# Recognition of Cryptosporidium LSm5 by a minibinder

The target is the U6 snRNA-associated Sm-like protein LSm5 from Cryptosporidium.

Target sequence: MSETPANKSQTGGGTQKGGNTILPLALIDKCIGSRIYVVMKGDKEFSGVLRGFDEYVNMVLDDVQEYGFKVDDGDSGDGNKKLKRVLVNRLETILLSGNNVAMLVPGGDPDSFNFS

Starting binder: SPYPFTPAQATQLGFMYELMKHIPGAVTEEDEEAARQALEAVKTSPEGKKAFKERAETILSFPEERLERIAAHYGSKEEFVAEIEKLLAELDQ

The predicted pose of the binder on its target:
Amino acid sequence: MSETPANKSQTGGGTQKGGNTILPLALIDKCIGSRIYVVMKGDKEFSGVLRGFDEYVNMVLDDVQEYGFKVDDGDSGDGNKKLKRVLVNRLETILLSGNNVAMLVPGGDPDSFNFS
Amino acid sequence: SPYPFTPAQATQLGFMYELMKHIPGAVTEEDEEAARQALEAVKTSPEGKKAFKERAETILSFPEERLERIAAHYGSKEEFVAEIEKLLAELDQ
Repeated sequence: MSETPANKSQTGGGTQKGGNTILPLALIDKCIGSRIYVVMKGDKEFSGVLRGFDEYVNMVLDDVQEYGFKVDDGDSGDGNKKLKRVLVNRLETILLSGNNVAMLVPGGDPDSFNFS
Repeated sequence: SPYPFTPAQATQLGFMYELMKHIPGAVTEEDEEAARQALEAVKTSPEGKKAFKERAETILSFPEERLERIAAHYGSKEEFVAEIEKLLAELDQ
């Protein structure tokens, strides 16, 4: 099969090659169309439906919840501060750079039932 | 290398696989072979080992409550940390 004629994209088959599917990334490919949870190296985490990814594991997510963290000064006493994950944004779509990702978790947010 | 991953990609995929394999139904035999190849690429690449170590150390340095929530996908924080430390030790071989 030549690299190219079938040099294609989703939107009309411009170019081809066996490269439209990133074969060595089959583990992430199983998550396409399903909700995943993405833990960033920084203090952000995202829940979203994986639309696609490239060979650098840059990812497009849809139906996104973006989480950050804040220190909670609750009354648990003795100055014990608790880090609380908070929903800081909802996005229709986001592009995440694979370089900034620390960990992927299939199946979405472990604390999703605790939204408030 | 017989695997078309860059060292950075292999590192990220290998780390994800190690965590996914403890989730029932998450991986098949084909997935296991792909992940094994990705982990070998990490182990045989100085750049891959460095990237894996950086991600693992970043995760282990997260605040306690954050780490506990992430580890819940794996089972317990202790099991999660032990697996990460095991993988780190394997990279030094």

All structures and binding changes here are computed predictions, not measurements.

## Binder helix 4 and the helices that share its work

In trial 1, Tyr3→Phe and Arg66→Trp sharply lower predicted binding. The binder's Tyr3, in a loop, has no lasting contact, but Arg66 in helix 4 forms a salt bridge with target Glu45 and hydrogen bonds to the backbone of target Met40, Gly42 and Lys44. The variant cannot be placed reliably. Tryptophan cannot reproduce that charged network, a plausible cause, although neither substitution is tested alone.

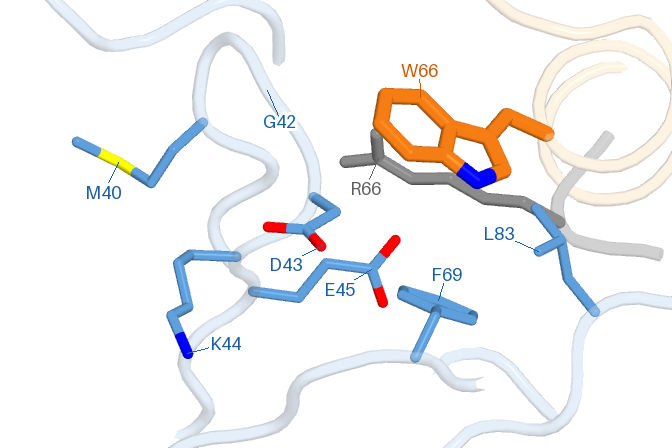
Arg66→Trp near target Met40, Gly42, Lys44 and Glu45, with the old side chain gray, the new one orange and target residues blue. These views use one predicted model apiece and draw its polar contacts as dashes; a bond that most other predictions lack is treated as absent in the text.

With Phe5→Leu and Arg66→Gln, the binder in trial 2 is predicted to hold the target far less firmly. Loop residue Phe5 originally rests on target Pro24 and Leu25, and no dependable complex emerges after the change. Leucine offers less surface and glutamine lacks arginine's charge and reach, so either could contribute.

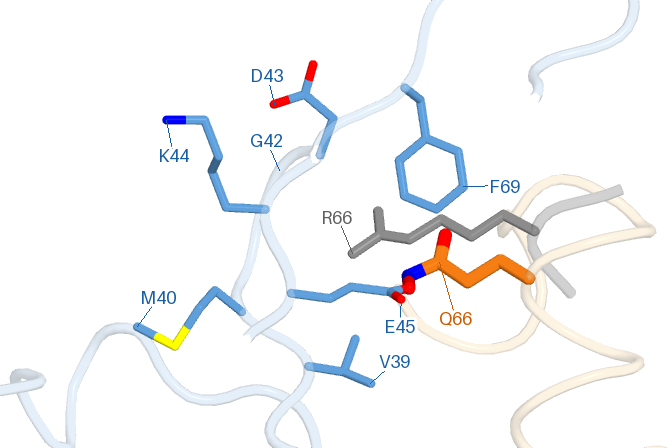
Arg66→Gln near target Met40, Gly42, Lys44 and Glu45.

For Glu65→Arg, in trial 3, the computed effect on binding is unfavorable. This helix 4 glutamate grazes target Lys81, Lys82 and Leu83, while arginine only brushes Asn80 and Leu83. The binder shifts, and its Arg69 loses a salt bridge to target Asp111. A positive charge may sit poorly beside the target's lysines.

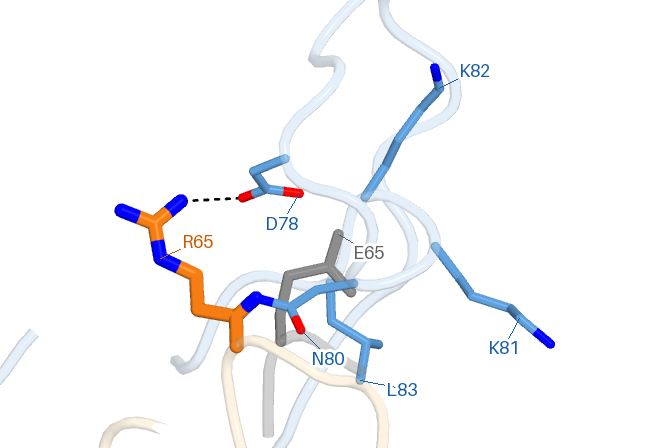
Glu65→Arg beside target Asn80, Lys81, Lys82 and Leu83.

If we introduce Leu13→Tyr and Arg55→Glu, as in trial 4, we can expect looser binding. In helix 1, Tyr13 keeps leucine's contacts with target Pro24, Leu25 and Ile28, adding Leu27 and a hydrogen bond to the Pro24 backbone. In helix 3, Glu55 turns a like-charge encounter with target Lys41 into a salt bridge, but gives up arginine's hydrogen bonds to the backbone of target Gly98 and Val101. That loss may outweigh the apparent gains, though the substitutions cannot be judged separately.

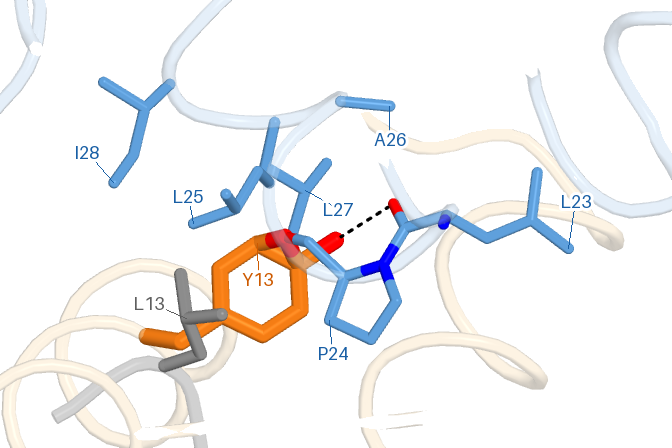
Leu13→Tyr among target Pro24, Leu25, Leu27 and Ile28.

The variant in trial 5, with Arg66→Leu and Ile70→Asp, is likely to bind far less avidly than the best design so far, still the starting sequence. Its position on the target is uncertain. Leucine cannot make Arg66's polar bonds, and aspartate brings a charge to the spot where Ile70, also in helix 4, meets the target's nonpolar Val39 and Met103.

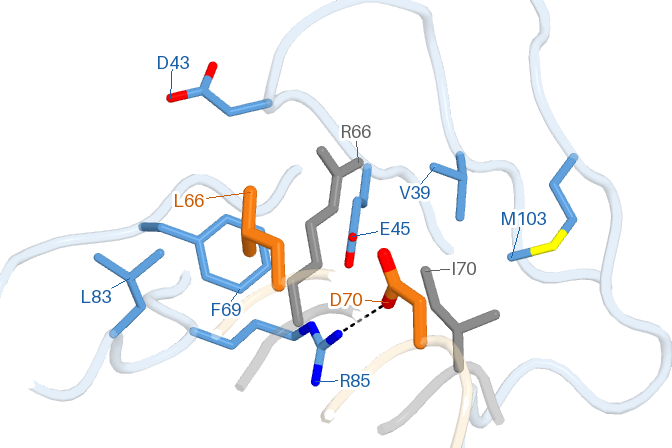
Arg66→Leu and Ile70→Asp near target Val39, Glu45, Phe69 and Met103.

## The target's helix and C-terminal tail

In trial 6, Ala34→Ser and His73→Gln raise predicted binding. Ala34 in binder helix 2 has no stable partner, whereas serine, with its small hydroxyl group, hydrogen-bonds to the backbone of target Pro24. In helix 4, His73 lies against target Val105 and Pro110; glutamine keeps Pro110 and trades Val105 for Phe113 and Phe115. Either change could explain the gain, and both are carried forward.

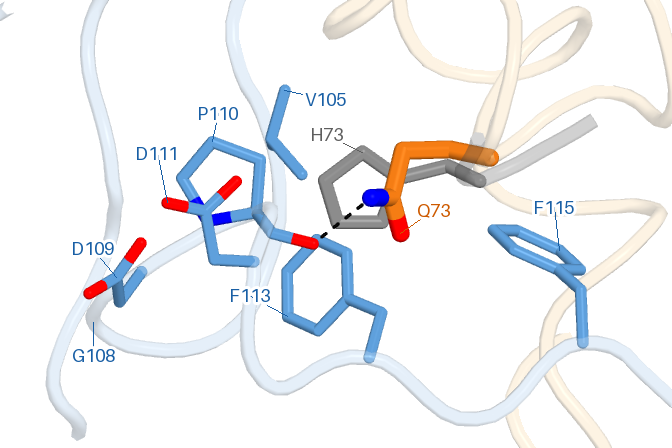
His73→Gln beside target Val105, Pro110, Phe113 and Phe115.

With Asp31→Trp, the binder in trial 7 is expected to hold the target much less firmly. Asp31 in helix 2 touches target Leu27 and forms a salt bridge with Lys30. Tryptophan spreads across Ala26, Leu27 and Lys30 but cannot pair with the charge, which suggests that extra surface is a poor exchange for the salt bridge.

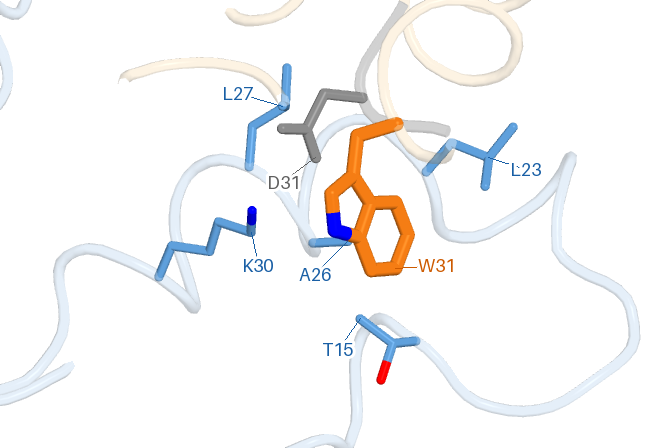
Asp31→Trp against target Ala26, Leu27 and Lys30.

## Around the target's Val39 and Met103 strands

For Phe62→His, in trial 8, the modelled effect on binding is strongly unfavorable. Phe62, in the loop between binder helices 3 and 4, covers target Val39, and the variant finds no convincing placement. The smaller, more polar ring is probably a worse partner for valine.

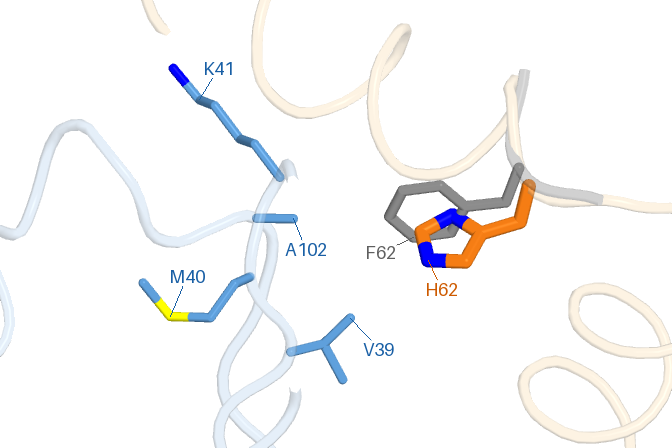
Phe62→His, overlaid on the earlier pose, near target Val39, Met40, Lys41 and Ala102.

If we introduce Ile59→Lys, as in trial 9, the prediction is much looser binding. Ile59 in helix 3 fits against target Ala102 and Met103; with lysine, the arrangement of the complex is unresolved. Burying a charge against these nonpolar residues is the likely penalty.

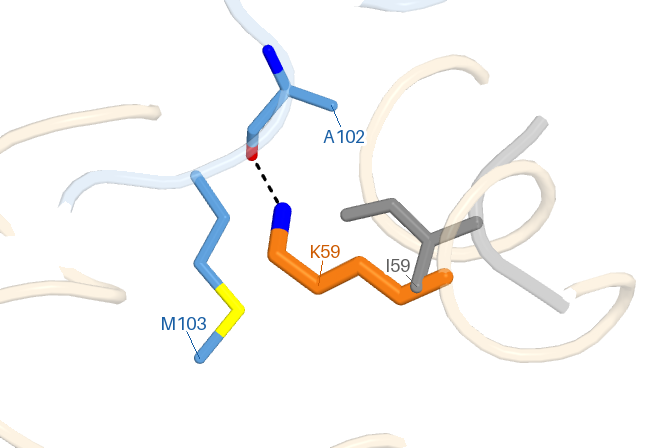
Ile59→Lys beside target Ala102 and Met103.

Trial 10's variant, with Ala26→Lys and Arg66→Glu, is likely to bind far less avidly than the best design so far. Loop residue Ala26 originally just skims target Leu27 and Lys30, and the variant yields no trustworthy contacts. Both substitutions could bring like charges together: binder Lys26 near target Lys30, and binder Glu66 near target Glu45.

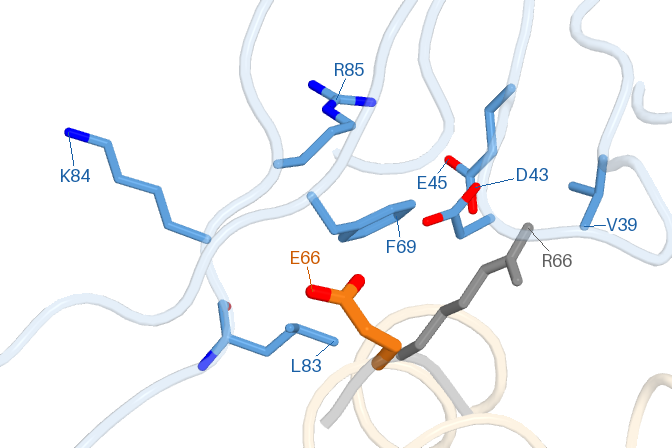
Arg66→Glu, overlaid on the earlier pose, near target Asp43, Glu45 and Phe69.

In trial 11, Phe80→Asn greatly lowers predicted binding. Phe80 reaches from binder helix 5 to target Met103, while the short, polar asparagine keeps no regular contact. Binder Thr6 and Ala8 also lose touch with target Glu55 and Tyr56, so the ring may help seat the binder as a whole.

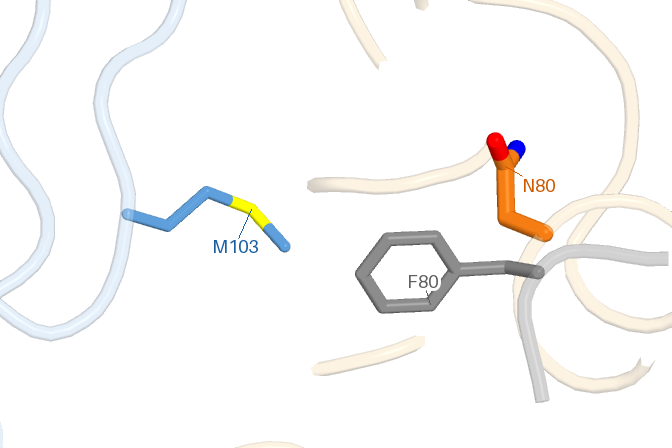
Phe80→Asn near target Met103.

## Helix 3 and the loop after helix 1

With Arg55→Phe, the binder in trial 12 is predicted to grip the target far less firmly. Arginine touches target Ala102 and bonds to the backbone of Gly98 and Val101, whereas phenylalanine settles against nothing. As in trial 4, those hydrogen bonds seem to matter more than relief from the like charge of target Lys41.

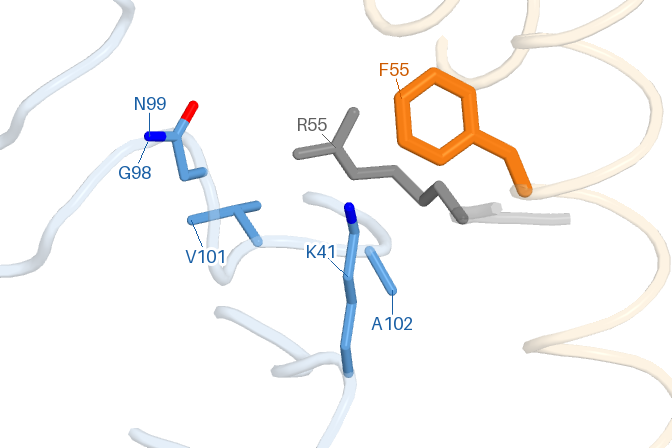
Arg55→Phe near target Lys41, Gly98, Val101 and Ala102.

For His22→Ile, in trial 13, the computed effect on binding is unfavorable. Neither side chain at this binder loop position consistently meets the target. Elsewhere, binder Thr6 loses its hydrogen bond to the backbone of target Glu55, but the local contacts do not explain the result.

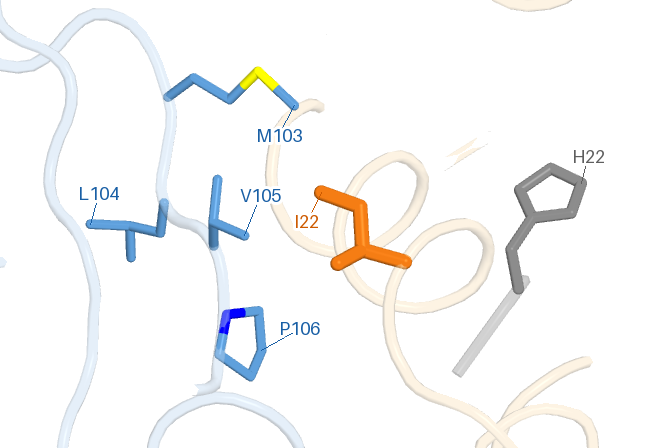
His22→Ile near target Met103, Leu104, Val105 and Pro106, with the old binder overlaid on the new pose.

If we introduce Val27→Leu and Arg66→Asp, as in trial 14, we can expect much looser binding. The binder's loop residue Val27 originally leans on target Leu27, and the variant has no well-defined docking position. Leucine adds only modest bulk, while aspartate is short and could repel target Glu45, but their effects are not separated.

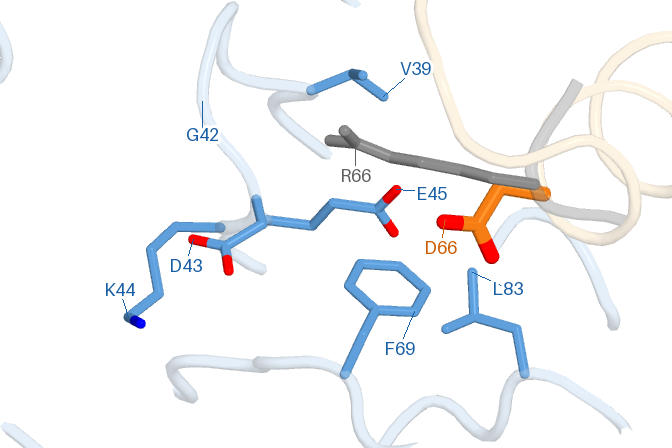
Arg66→Asp, overlaid on the earlier pose, near target Gly42, Asp43, Lys44 and Glu45.

Trial 15's variant, with Arg55→Tyr and Phe80→Val, is likely to bind much less avidly than the best design so far. Tyr55 touches target Lys41 and Ala102 without making arginine's backbone hydrogen bonds, Val80 falls short of target Met103, and the binder shifts. Both losses may count.

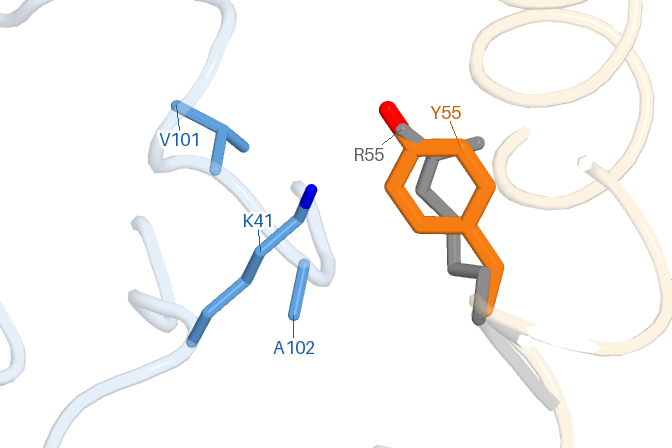
Arg55→Tyr near target Lys41, Val101 and Ala102, with the old binder overlaid on the new pose.

In trial 16, Ile23→Glu raises predicted binding. This loop isoleucine touches target Phe115, whereas glutamate has no persistent partner; meanwhile binder Phe15 gains contact with target Met103. Glutamate may suit a water-exposed loop and let helix 1 settle, but no direct contact accounts for the gain. The substitution is carried forward.

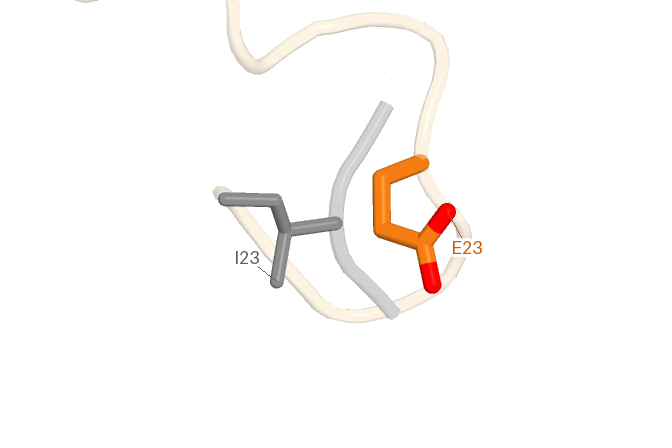
Ile23→Glu, with the old binder overlaid on the new pose and no target residue close enough to draw.

With Arg55→Tyr alone, the binder in trial 17 is expected to hold the target far less firmly. Tyrosine retains only the contact with target Ala102, and the binder moves, parting from target Glu55 and Tyr56 at its Thr6 and Ala8. Tyrosine is therefore costly even with Phe80 intact, probably because the bonds to target Gly98 and Val101 are gone.

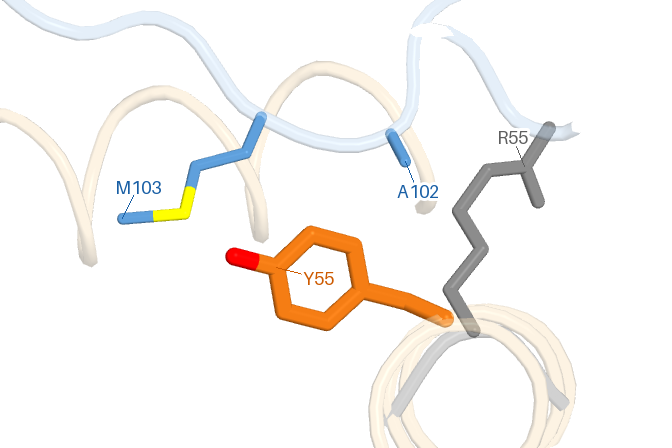
Arg55→Tyr near target Ala102 and Met103, with the old binder overlaid on the new pose.

For Ala26→Tyr and Thr58→Trp, in trial 18, the modelled effect on binding is strongly unfavorable. Beforehand, Ala26 grazes target Leu27, and Thr58 in helix 3 rests on target Lys41. The variant cannot be positioned with confidence. Large rings may crowd these sites, though it is unclear which is responsible.

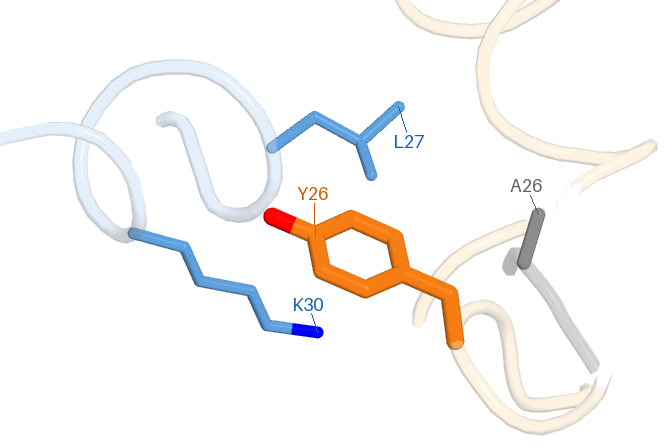
Ala26→Tyr, overlaid on the earlier pose, near target Leu27 and Lys30.

## The interface as a whole

The best design overall comes from trial 16. It carries Ile23→Glu, Ala34→Ser and His73→Gln, and is predicted to bind far better than the starting design, with a confidently modelled interface.

Final binder: SPYPFTPAQATQLGFMYELMKHEPGAVTEEDEESARQALEAVKTSPEGKKAFKERAETILSFPEERLERIAAQYGSKEEFVAEIEKLLAELDQ

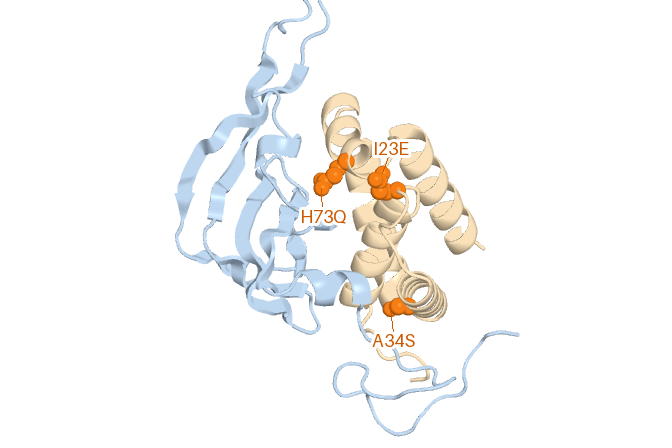
The final complex, with the target pale blue, the binder pale orange and the side chains that differ from the start as orange spheres.

The predictions favor nonpolar cover for target Val39, Ala102 and Met103, supplied by binder Ile59, Phe62, Ile70 and Phe80. Polar or charged replacements fare poorly there, although position 70 is changed only in a pair. Binder Leu13 and Met16 provide similar cover for target Leu27 and Ile28.

Around these patches, the predictions favor specific polar partners: arginine at binder position 55 for the backbone of target Gly98 and Val101, and aspartate at 31 for target Lys30. Arginine also appears preferred at 66, for target Glu45 and the nearby backbone; every variant lacking it fares far worse, though each carries a second substitution. Binder Ser34 and Gln73 are favored together, and glutamate is preferred to isoleucine at loop position 23.

The changes to avoid, by these predictions, are trading the binder's salt bridges or backbone hydrogen bonds for aromatic bulk, adding a positive charge at position 65 beside the target's lysines, and putting polar groups against its nonpolar strands.